# Nanobody substitutions against a fimbrial biogenesis chaperone

The target is a fimbrial biogenesis chaperone from *Burkholderia glumae*.

Target sequence: MAARSSVGTSSDELCRVFELASKGTSADAPSQIHWRLIRAAGKQTLEGHNPTQYYISLVDVTLLSGPHKATADGGMIGPGETHAFPLSGEEIEAAGAKVHYTTVNDYGAFVDGETPVLPSGAALLK

Starting nanobody, numbered sequentially rather than by an antibody scheme: QVQLQESGGGLEQAGDSLRLSCAASGLNFKYYPMGWFRQAPGKEREFVAYIGVSGSSTYYTNSVKGRFTISRDNAKNTVYLQMNSLKPEDTAVYYCARRELPRSPNRAETYDYWGQGTQVTVSS

Predicted complex (target, then binder):
Amino acid sequence: MAARSSVGTSSDELCRVFELASKGTSADAPSQIHWRLIRAAGKQTLEGHNPTQYYISLVDVTLLSGPHKATADGGMIGPGETHAFPLSGEEIEAAGAKVHYTTVNDYGAFVDGETPVLPSGAALLK
Amino acid sequence: QVQLQESGGGLEQAGDSLRLSCAASGLNFKYYPMGWFRQAPGKEREFVAYIGVSGSSTYYTNSVKGRFTISRDNAKNTVYLQMNSLKPEDTAVYYCARRELPRSPNRAETYDYWGQGTQVTVSS
């Protein structure tokens, strides 16, 4: 496999080079997922769109609004894909809600993050 | 009140199998991920296994992967740990726990309710 030779390259760029060479995920990719809450007939589903070129493995996702929460089993979201995460728990309003996610990195470690949910009615990103 | 009760522990020989059960009382069991932890004498409590709310997402500590299987039955409010190919190193008190905080599932502080524990002893 290719040796690293970049001088002055940022640590983010070096991580991307390693991910491509190893076919793993980038450390920055999970924070770039776009989350949208879909509500229909008493059911709640989070849709997560992965705009990056990396596969993202999620252990779980939790929709949070103050003291209220709903949780879904995780899954893998491929590059450019949208994945549906059916929620179990309290009914949550999208305004002001955020998603906590836990990922598994290429070394098998758990990494946590948080991202605001897109405003109600926002179109899913492709 | 949420209560968790483990059962199924005992004395086993190396290579044996054992199934632990964790019965949950209280409402909304199906809304919570669950975990198994264990604590050997003189050691910190350590993560063993995690299961998501529907049972489709599971994770294991490396030393038990391939030997232990976590599962759940939401209709019976029960979590299981099937322990195959037991080793003396598996000797510990095993605790079932309900995950409350949405952070890394291997950290004990993310769990709000714990069972009393069930002793598993594996002799060589």

All structures and effects on binding described here are computed predictions, not measurements.

## Mutant 1: G52D and Y59K

Problem. In the binder's CDR2, Gly52 grazes target Asp73, while Tyr59 rests against target Val59, Val104 and Phe110. What happens with G52D and Y59K?

Solution. The mutant scores far below the starting design, which remains the baseline. No reliable binding pose emerges. Aspartate might repel target Asp73, and lysine probably suits the hydrophobic patch poorly, but their effects cannot be separated.

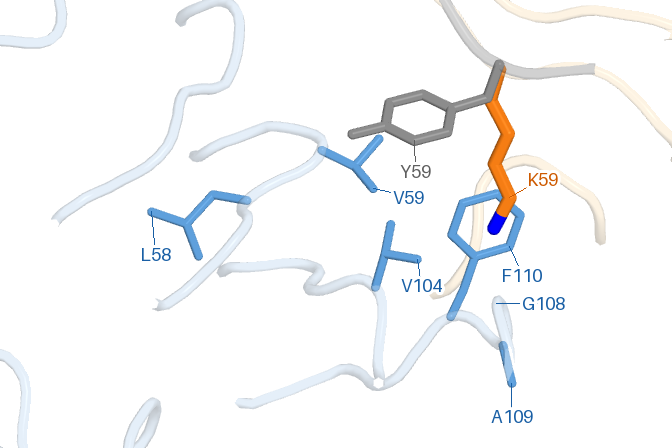
Y59K overlaid on the starting pose near target Val59, Val104 and Phe110, with the old side chain gray, the new one orange and target residues blue. Each close-up shows one of several predicted models, with close polar atoms joined by dashes; the text counts only contacts that most of the models share.

## Mutant 2: V53F and S104Y

Problem. Binder Val53 in CDR2 touches target Thr71 and Ala72, and Ser104 in CDR3 hydrogen-bonds to target Asp112 through backbone and side chain. How do V53F and S104Y fare?

Solution. Predicted affinity decreases. Phe53 adds packing against target Asp73, while Tyr104 lies against target Phe110 and Asp112 without serine's side-chain bond. Binder Tyr31, Pro33 and Gly55 lose contacts, suggesting that the added bulk displaces neighbouring parts of the interface.

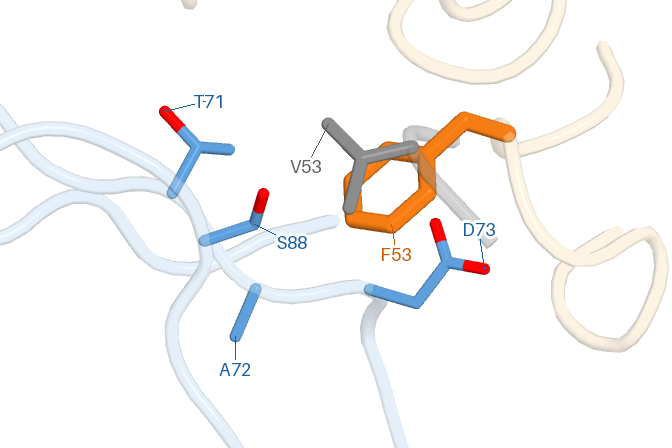
V53F beside target Thr71, Ala72, Asp73 and Ser88.

## Mutant 3: S56R and S57G

Problem. CDR2 residues Ser56 and Ser57 both hydrogen-bond to target Asp73, and Ser57 also bonds to the backbone of target Val59. What follows from S56R and S57G?

Solution. The pair is predicted to be very damaging. Arg56 lies against Asp73 and keeps the backbone bond but not the side-chain one. Gly57 makes no lasting contact, and binder Gly55 loses its Asp73 bond. The likely cost is a disrupted network around that carboxylate.

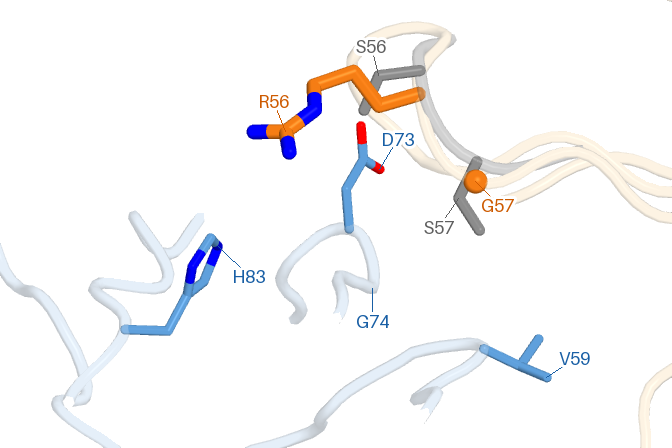
S56R and S57G near target Val59, Asp73 and Gly74.

## Mutant 4: S54R

Problem. Binder Ser54 in CDR2 bonds to target Asp73 through both backbone and hydroxyl. What does S54R do?

Solution. It is predicted to boost binding and becomes the baseline. Arg54 keeps the backbone bond to Asp73, leans on target Pro86, and hydrogen-bonds to target Ser88 and the backbones of Pro86 and Leu87. A long polar side chain apparently gains more by reaching this stretch than it loses with the hydroxyl.

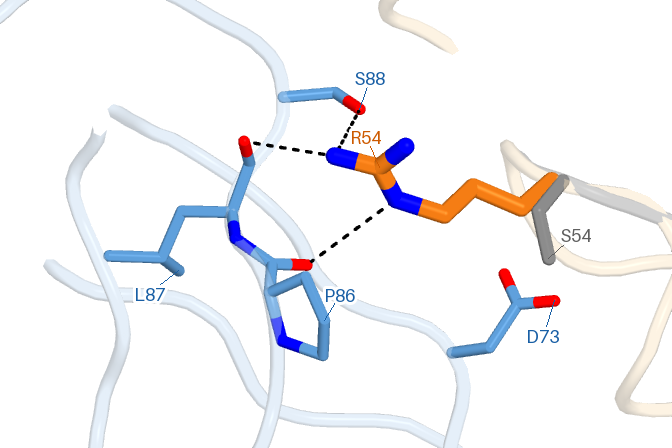
S54R with target Asp73, Pro86, Leu87 and Ser88.

## Mutant 5: G55K

Problem. Binder Gly55 in CDR2 makes a backbone hydrogen bond to target Asp73. How does G55K compare with the baseline?

Solution. It ranks far lower. The bond survives and binder Arg54 gains packing against Asp73, so the contacts do not explain the drop. The turn may need a backbone shape that glycine adopts more easily than lysine.

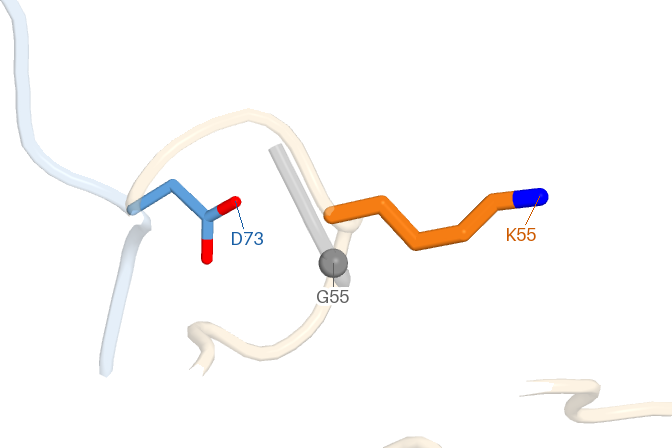
G55K next to target Asp73.

## Mutant 6: Y50F and R54Q

Problem. In CDR2, Tyr50 touches target Val59 and hydrogen-bonds to Asp60, while Arg54 reaches target Pro86, Leu87 and Ser88. What is the effect of Y50F with R54Q?

Solution. The pair is predicted to be tolerated, ranking about level, and the baseline stays. Phe50 keeps the Val59 contact without the Asp60 bond. Gln54 bonds to target Ser88 and the backbones of Asp73 and Pro86, suggesting that reach and hydrogen bonding matter more here than positive charge.

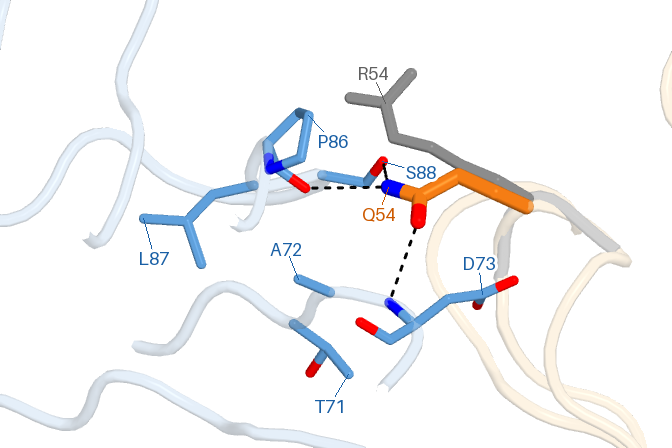
R54Q among target Asp73, Pro86, Leu87 and Ser88.

## Mutant 7: V53G and S104P

Problem. Binder Val53 covers target Thr71 and Ala72, and binder Ser104 hydrogen-bonds to target Asp112. Where does a mutant with V53G and S104P rank?

Solution. It scores far below the baseline. Gly53 retains a backbone bond to target Asp73 but loses valine's packing. Pro104 touches Asp112 without bonding, as fits a residue with neither hydroxyl nor amide hydrogen. Either loss could account for the drop.

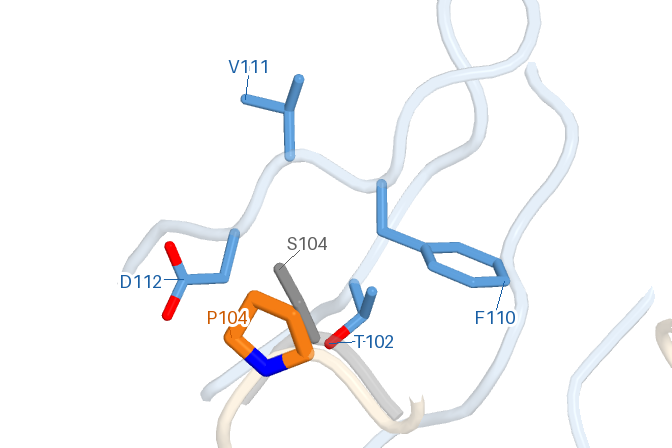
S104P facing target Phe110, Val111 and Asp112.

## Mutant 8: Y31D and R99K

Problem. Tyr31 in CDR1 lies against target Ser88 and Gly89, and Arg99 in CDR3 forms a salt bridge with target Asp60. What comes of Y31D and R99K?

Solution. Predicted affinity increases, and both substitutions join the baseline. Asp31 stays against the target loop and adds a hydrogen bond to the Gly89 backbone, while Lys99 preserves the salt bridge. The new bond is a plausible cause, although neither substitution is tested alone.

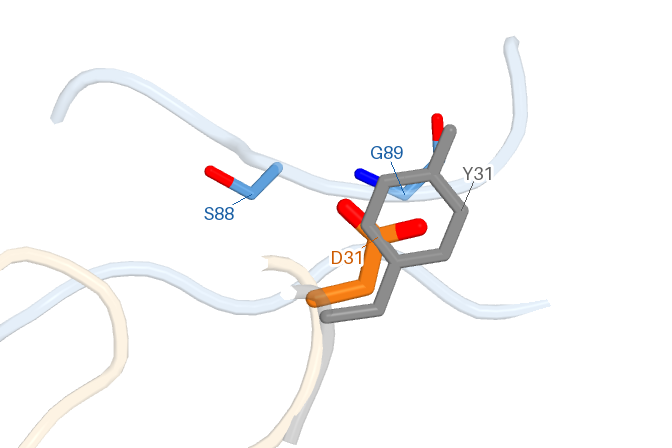
Y31D beside target Ser88 and Gly89.

## Mutant 9: E100D

Problem. Glu100 in CDR3 holds target Lys69 through a salt bridge and a backbone hydrogen bond. What does shortening it with E100D do?

Solution. The mutant ranks about the same, so the baseline keeps Glu100. Asp100 makes both interactions, probably because the flexible target lysine can meet an acid of either length.

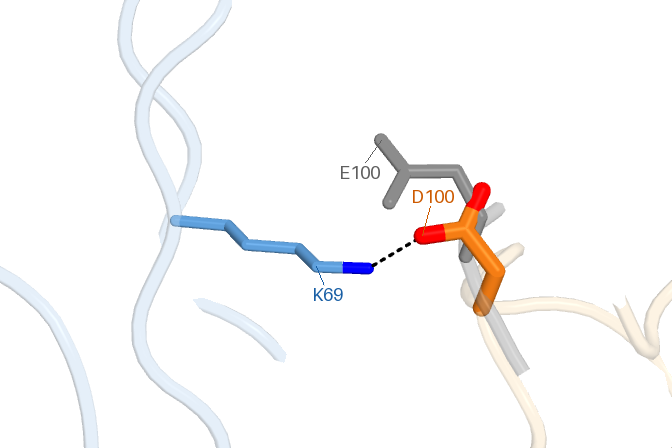
E100D opposite target Lys69.

## Mutant 10: Y50W and S104L

Problem. Binder Tyr50 touches target Val59 and bonds to Asp60, while binder Ser104 touches target Phe110 and bonds to Asp112. How do Y50W and S104L perform?

Solution. Together they are predicted to diminish binding. Trp50 sits against Val59 and Asp60, and Leu104 against target Phe110, Val111 and Asp112, but neither keeps its side-chain hydrogen bond. Binder Lys99 also loses its salt bridge. Extra packing seems a poor exchange for polar partners at these target acids.

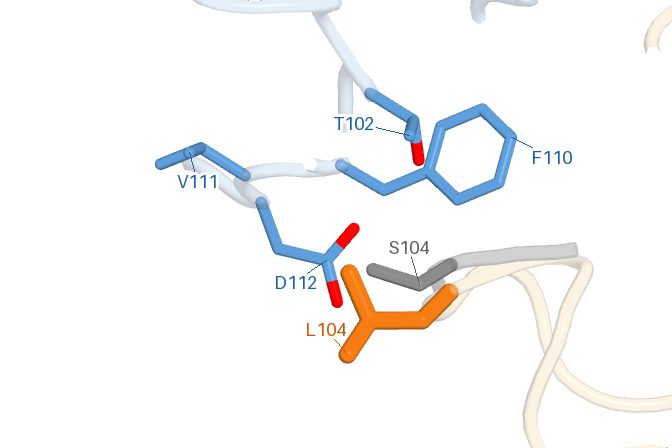
S104L near target Phe110, Val111 and Asp112.

## Mutant 11: R103G and T110I

Problem. In the binder's CDR3, Arg103 rests on target Asp112, whereas Thr110 has no consistent target contact. What results from R103G and T110I?

Solution. The mutant scores above the baseline and replaces it. Gly103 forms a backbone hydrogen bond to target Thr102, perhaps because glycine lets the loop settle closer to that strand. Binder Ile110 still lacks a steady contact, though an indirect contribution remains possible.

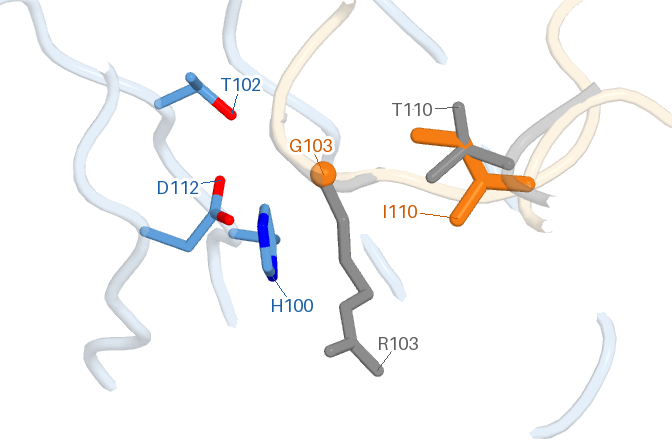
R103G and T110I with target His100, Thr102 and Asp112.

## Mutant 12: Y32N and Y59F

Problem. Tyr32 in CDR1 only brushes target Lys69, and Tyr59 in CDR2 covers target Val59, Val104 and Phe110. How does the design respond to Y32N and Y59F?

Solution. Predicted affinity is essentially unchanged, and neither substitution is kept. Asn32 remains peripheral, and Phe59 covers the same hydrophobic patch. The ring at binder position 59 appears to suffice without a hydroxyl.

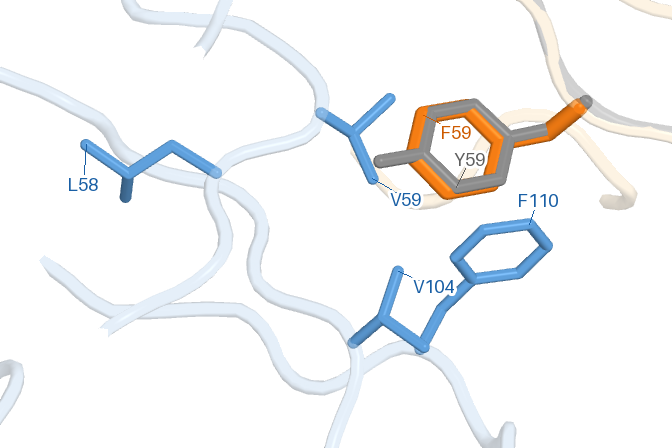
Y59F against target Val59, Val104 and Phe110.

## Mutant 13: G52N and R54P

Problem. Binder Gly52 sits just within reach of target Asp73. Binder Arg54 bonds to Asp73 through its backbone and engages target Pro86 and Leu87. What do G52N and R54P bring?

Solution. Predicted affinity decreases sharply. Asn52 gains no real contact, and Pro54 merely rests on Asp73, with arginine's hydrogen bonds gone. Binder Asp31 and Pro33 also lose their contacts. Proline's inability to donate hydrogen bonds is a likely cause, though crowding at position 52 may contribute.

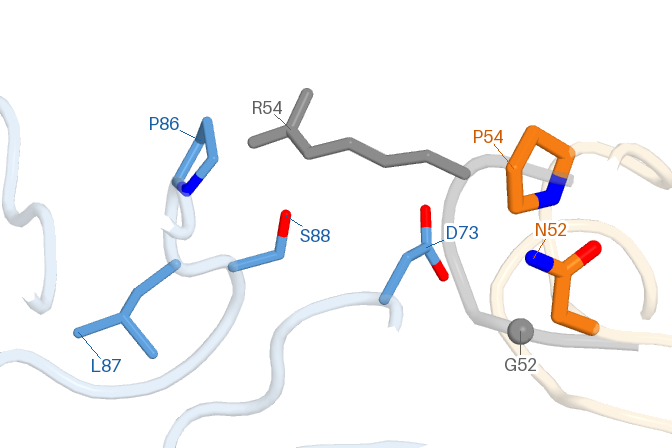
G52N and R54P near target Asp73, Pro86, Leu87 and Ser88.

## Mutant 14: V53S and G103N

Problem. Binder Val53 now touches target Thr71, Ala72 and Ser88, and binder Gly103 bonds to target Thr102. What is expected of V53S with G103N?

Solution. This mutant ranks lower. Ser53 trades valine's packing for a hydrogen bond to Thr71, and Asn103 only skims the target, without the Thr102 bond. At Thr71, binder Asp31 gains a backbone bond while binder Pro33 loses contact. The new bonds apparently fail to repay these losses.

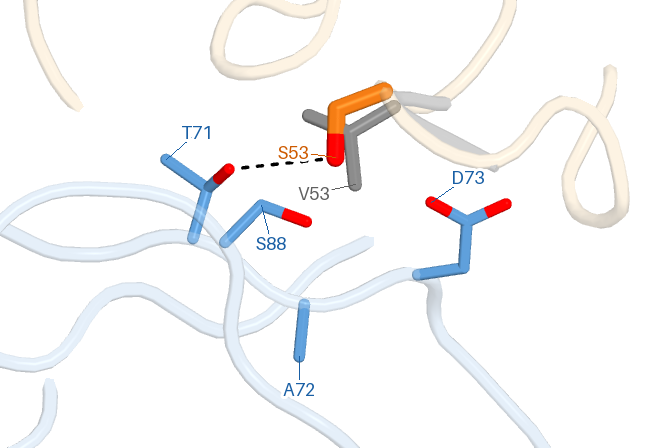
V53S beside target Thr71, Ala72, Asp73 and Ser88.

## Mutant 15: S56G

Problem. Binder Ser56 bonds to target Asp73 through backbone and hydroxyl. What happens with S56G?

Solution. It is predicted to be tolerated, with no clear gain, so Ser56 stays. Gly56 keeps its backbone bond, although the hydroxyl bond and binder Ser57's backbone bond to Asp73 disappear. This hydroxyl seems dispensable, so mutant 3 more likely suffers from introducing arginine or removing the Ser57 side chain.

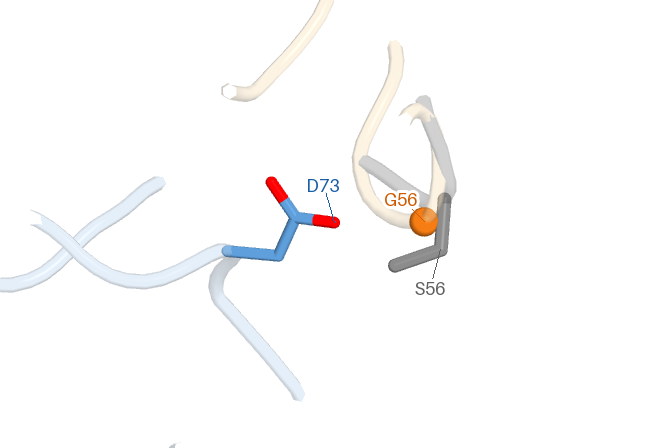
S56G next to target Asp73.

## Mutant 16: Y50F and K99I

Problem. Target Asp60 takes a hydrogen bond from binder Tyr50 and forms a salt bridge with binder Lys99. How do Y50F and K99I fare?

Solution. The pair is predicted to be damaging. Phe50 touches target Val59 and Asp60, while Ile99 makes no stable contact, leaving the acid without either polar partner. Since Y50F is tolerated in mutant 6, the missing salt bridge is the likelier cause, although the losses may compound.

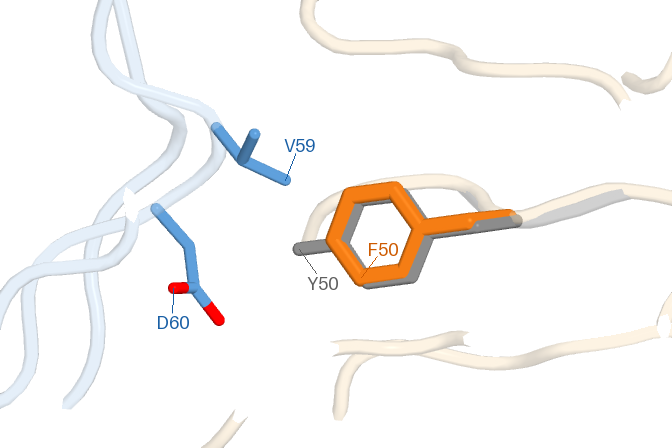
Y50F facing target Val59 and Asp60.

## Mutant 17: D31S and P105R

Problem. Asp31 in CDR1 bonds to the backbone of target Gly89, and Pro105 in CDR3 nestles against target Val59 and Phe110. What follows from D31S and P105R?

Solution. The mutant scores far below the baseline. Ser31 loses the bond and hardly meets the target. Arg105 still touches Val59 and Phe110, but binder Tyr50 loses contact with target Val59, and binder Tyr59 with target Val104 and Phe110. A long charged side chain may disturb this hydrophobic cluster, adding to any cost in CDR1.

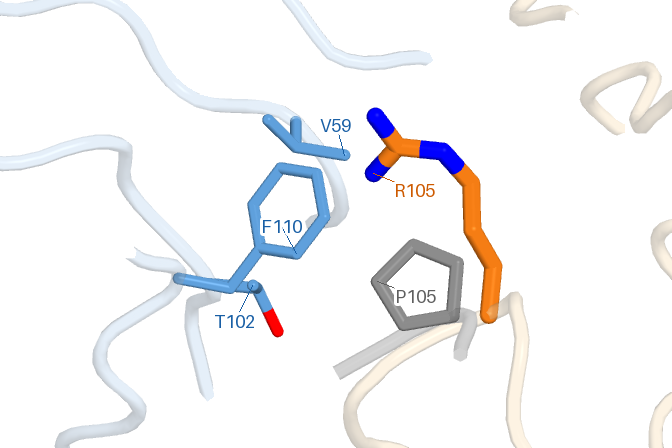
P105R near target Val59, Thr102 and Phe110.

## The resulting design

The best design is mutant 11, which carries Y31D, S54R, R99K, R103G and T110I. It ranks far higher than the starting nanobody, and its interface is predicted with confidence.

Final sequence: QVQLQESGGGLEQAGDSLRLSCAASGLNFKDYPMGWFRQAPGKEREFVAYIGVRGSSTYYTNSVKGRFTISRDNAKNTVYLQMNSLKPEDTAVYYCARKELPGSPNRAEIYDYWGQGTQVTVSS

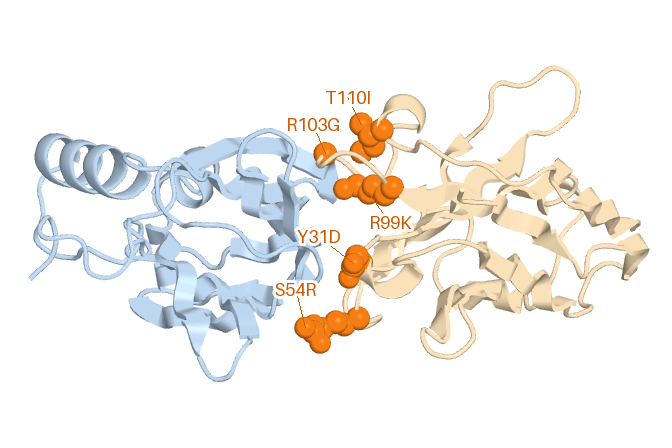
The whole final complex, with the target pale blue, the binder pale orange and side chains that differ from the start as orange spheres.

## What this target wants from a binder

The predictions favor a CDR2 whose backbone, from binder position 53 to 57, hydrogen-bonds to target Asp73. They prefer a compact hydrophobic valine at 53, a long polar residue such as arginine or glutamine at 54, and glycine at 55. Position 56 accepts serine or glycine. Binder Gly52 and Ser57 look worth keeping, though the evidence, as for Val53, comes from paired substitutions.

The target's hydrophobic patch of Val59, Val104 and Phe110 favors tyrosine or phenylalanine at binder positions 50 and 59, alongside Pro105. Its charged residues favor polar partners from the binder: lysine or arginine at 99 for Asp60, either acid at 100 for Lys69, and serine at 104 for Asp112. Binder Asp31 and Gly103 add hydrogen bonds to target Gly89 and Thr102, each as part of a pair predicted to be advantageous.

The predictions argue against lysine at binder position 55 and, less directly, against proline at 54 or 104, bulky residues at 53 or 104, positive charge at 59 or 105, and leaving target Asp60 without a polar partner.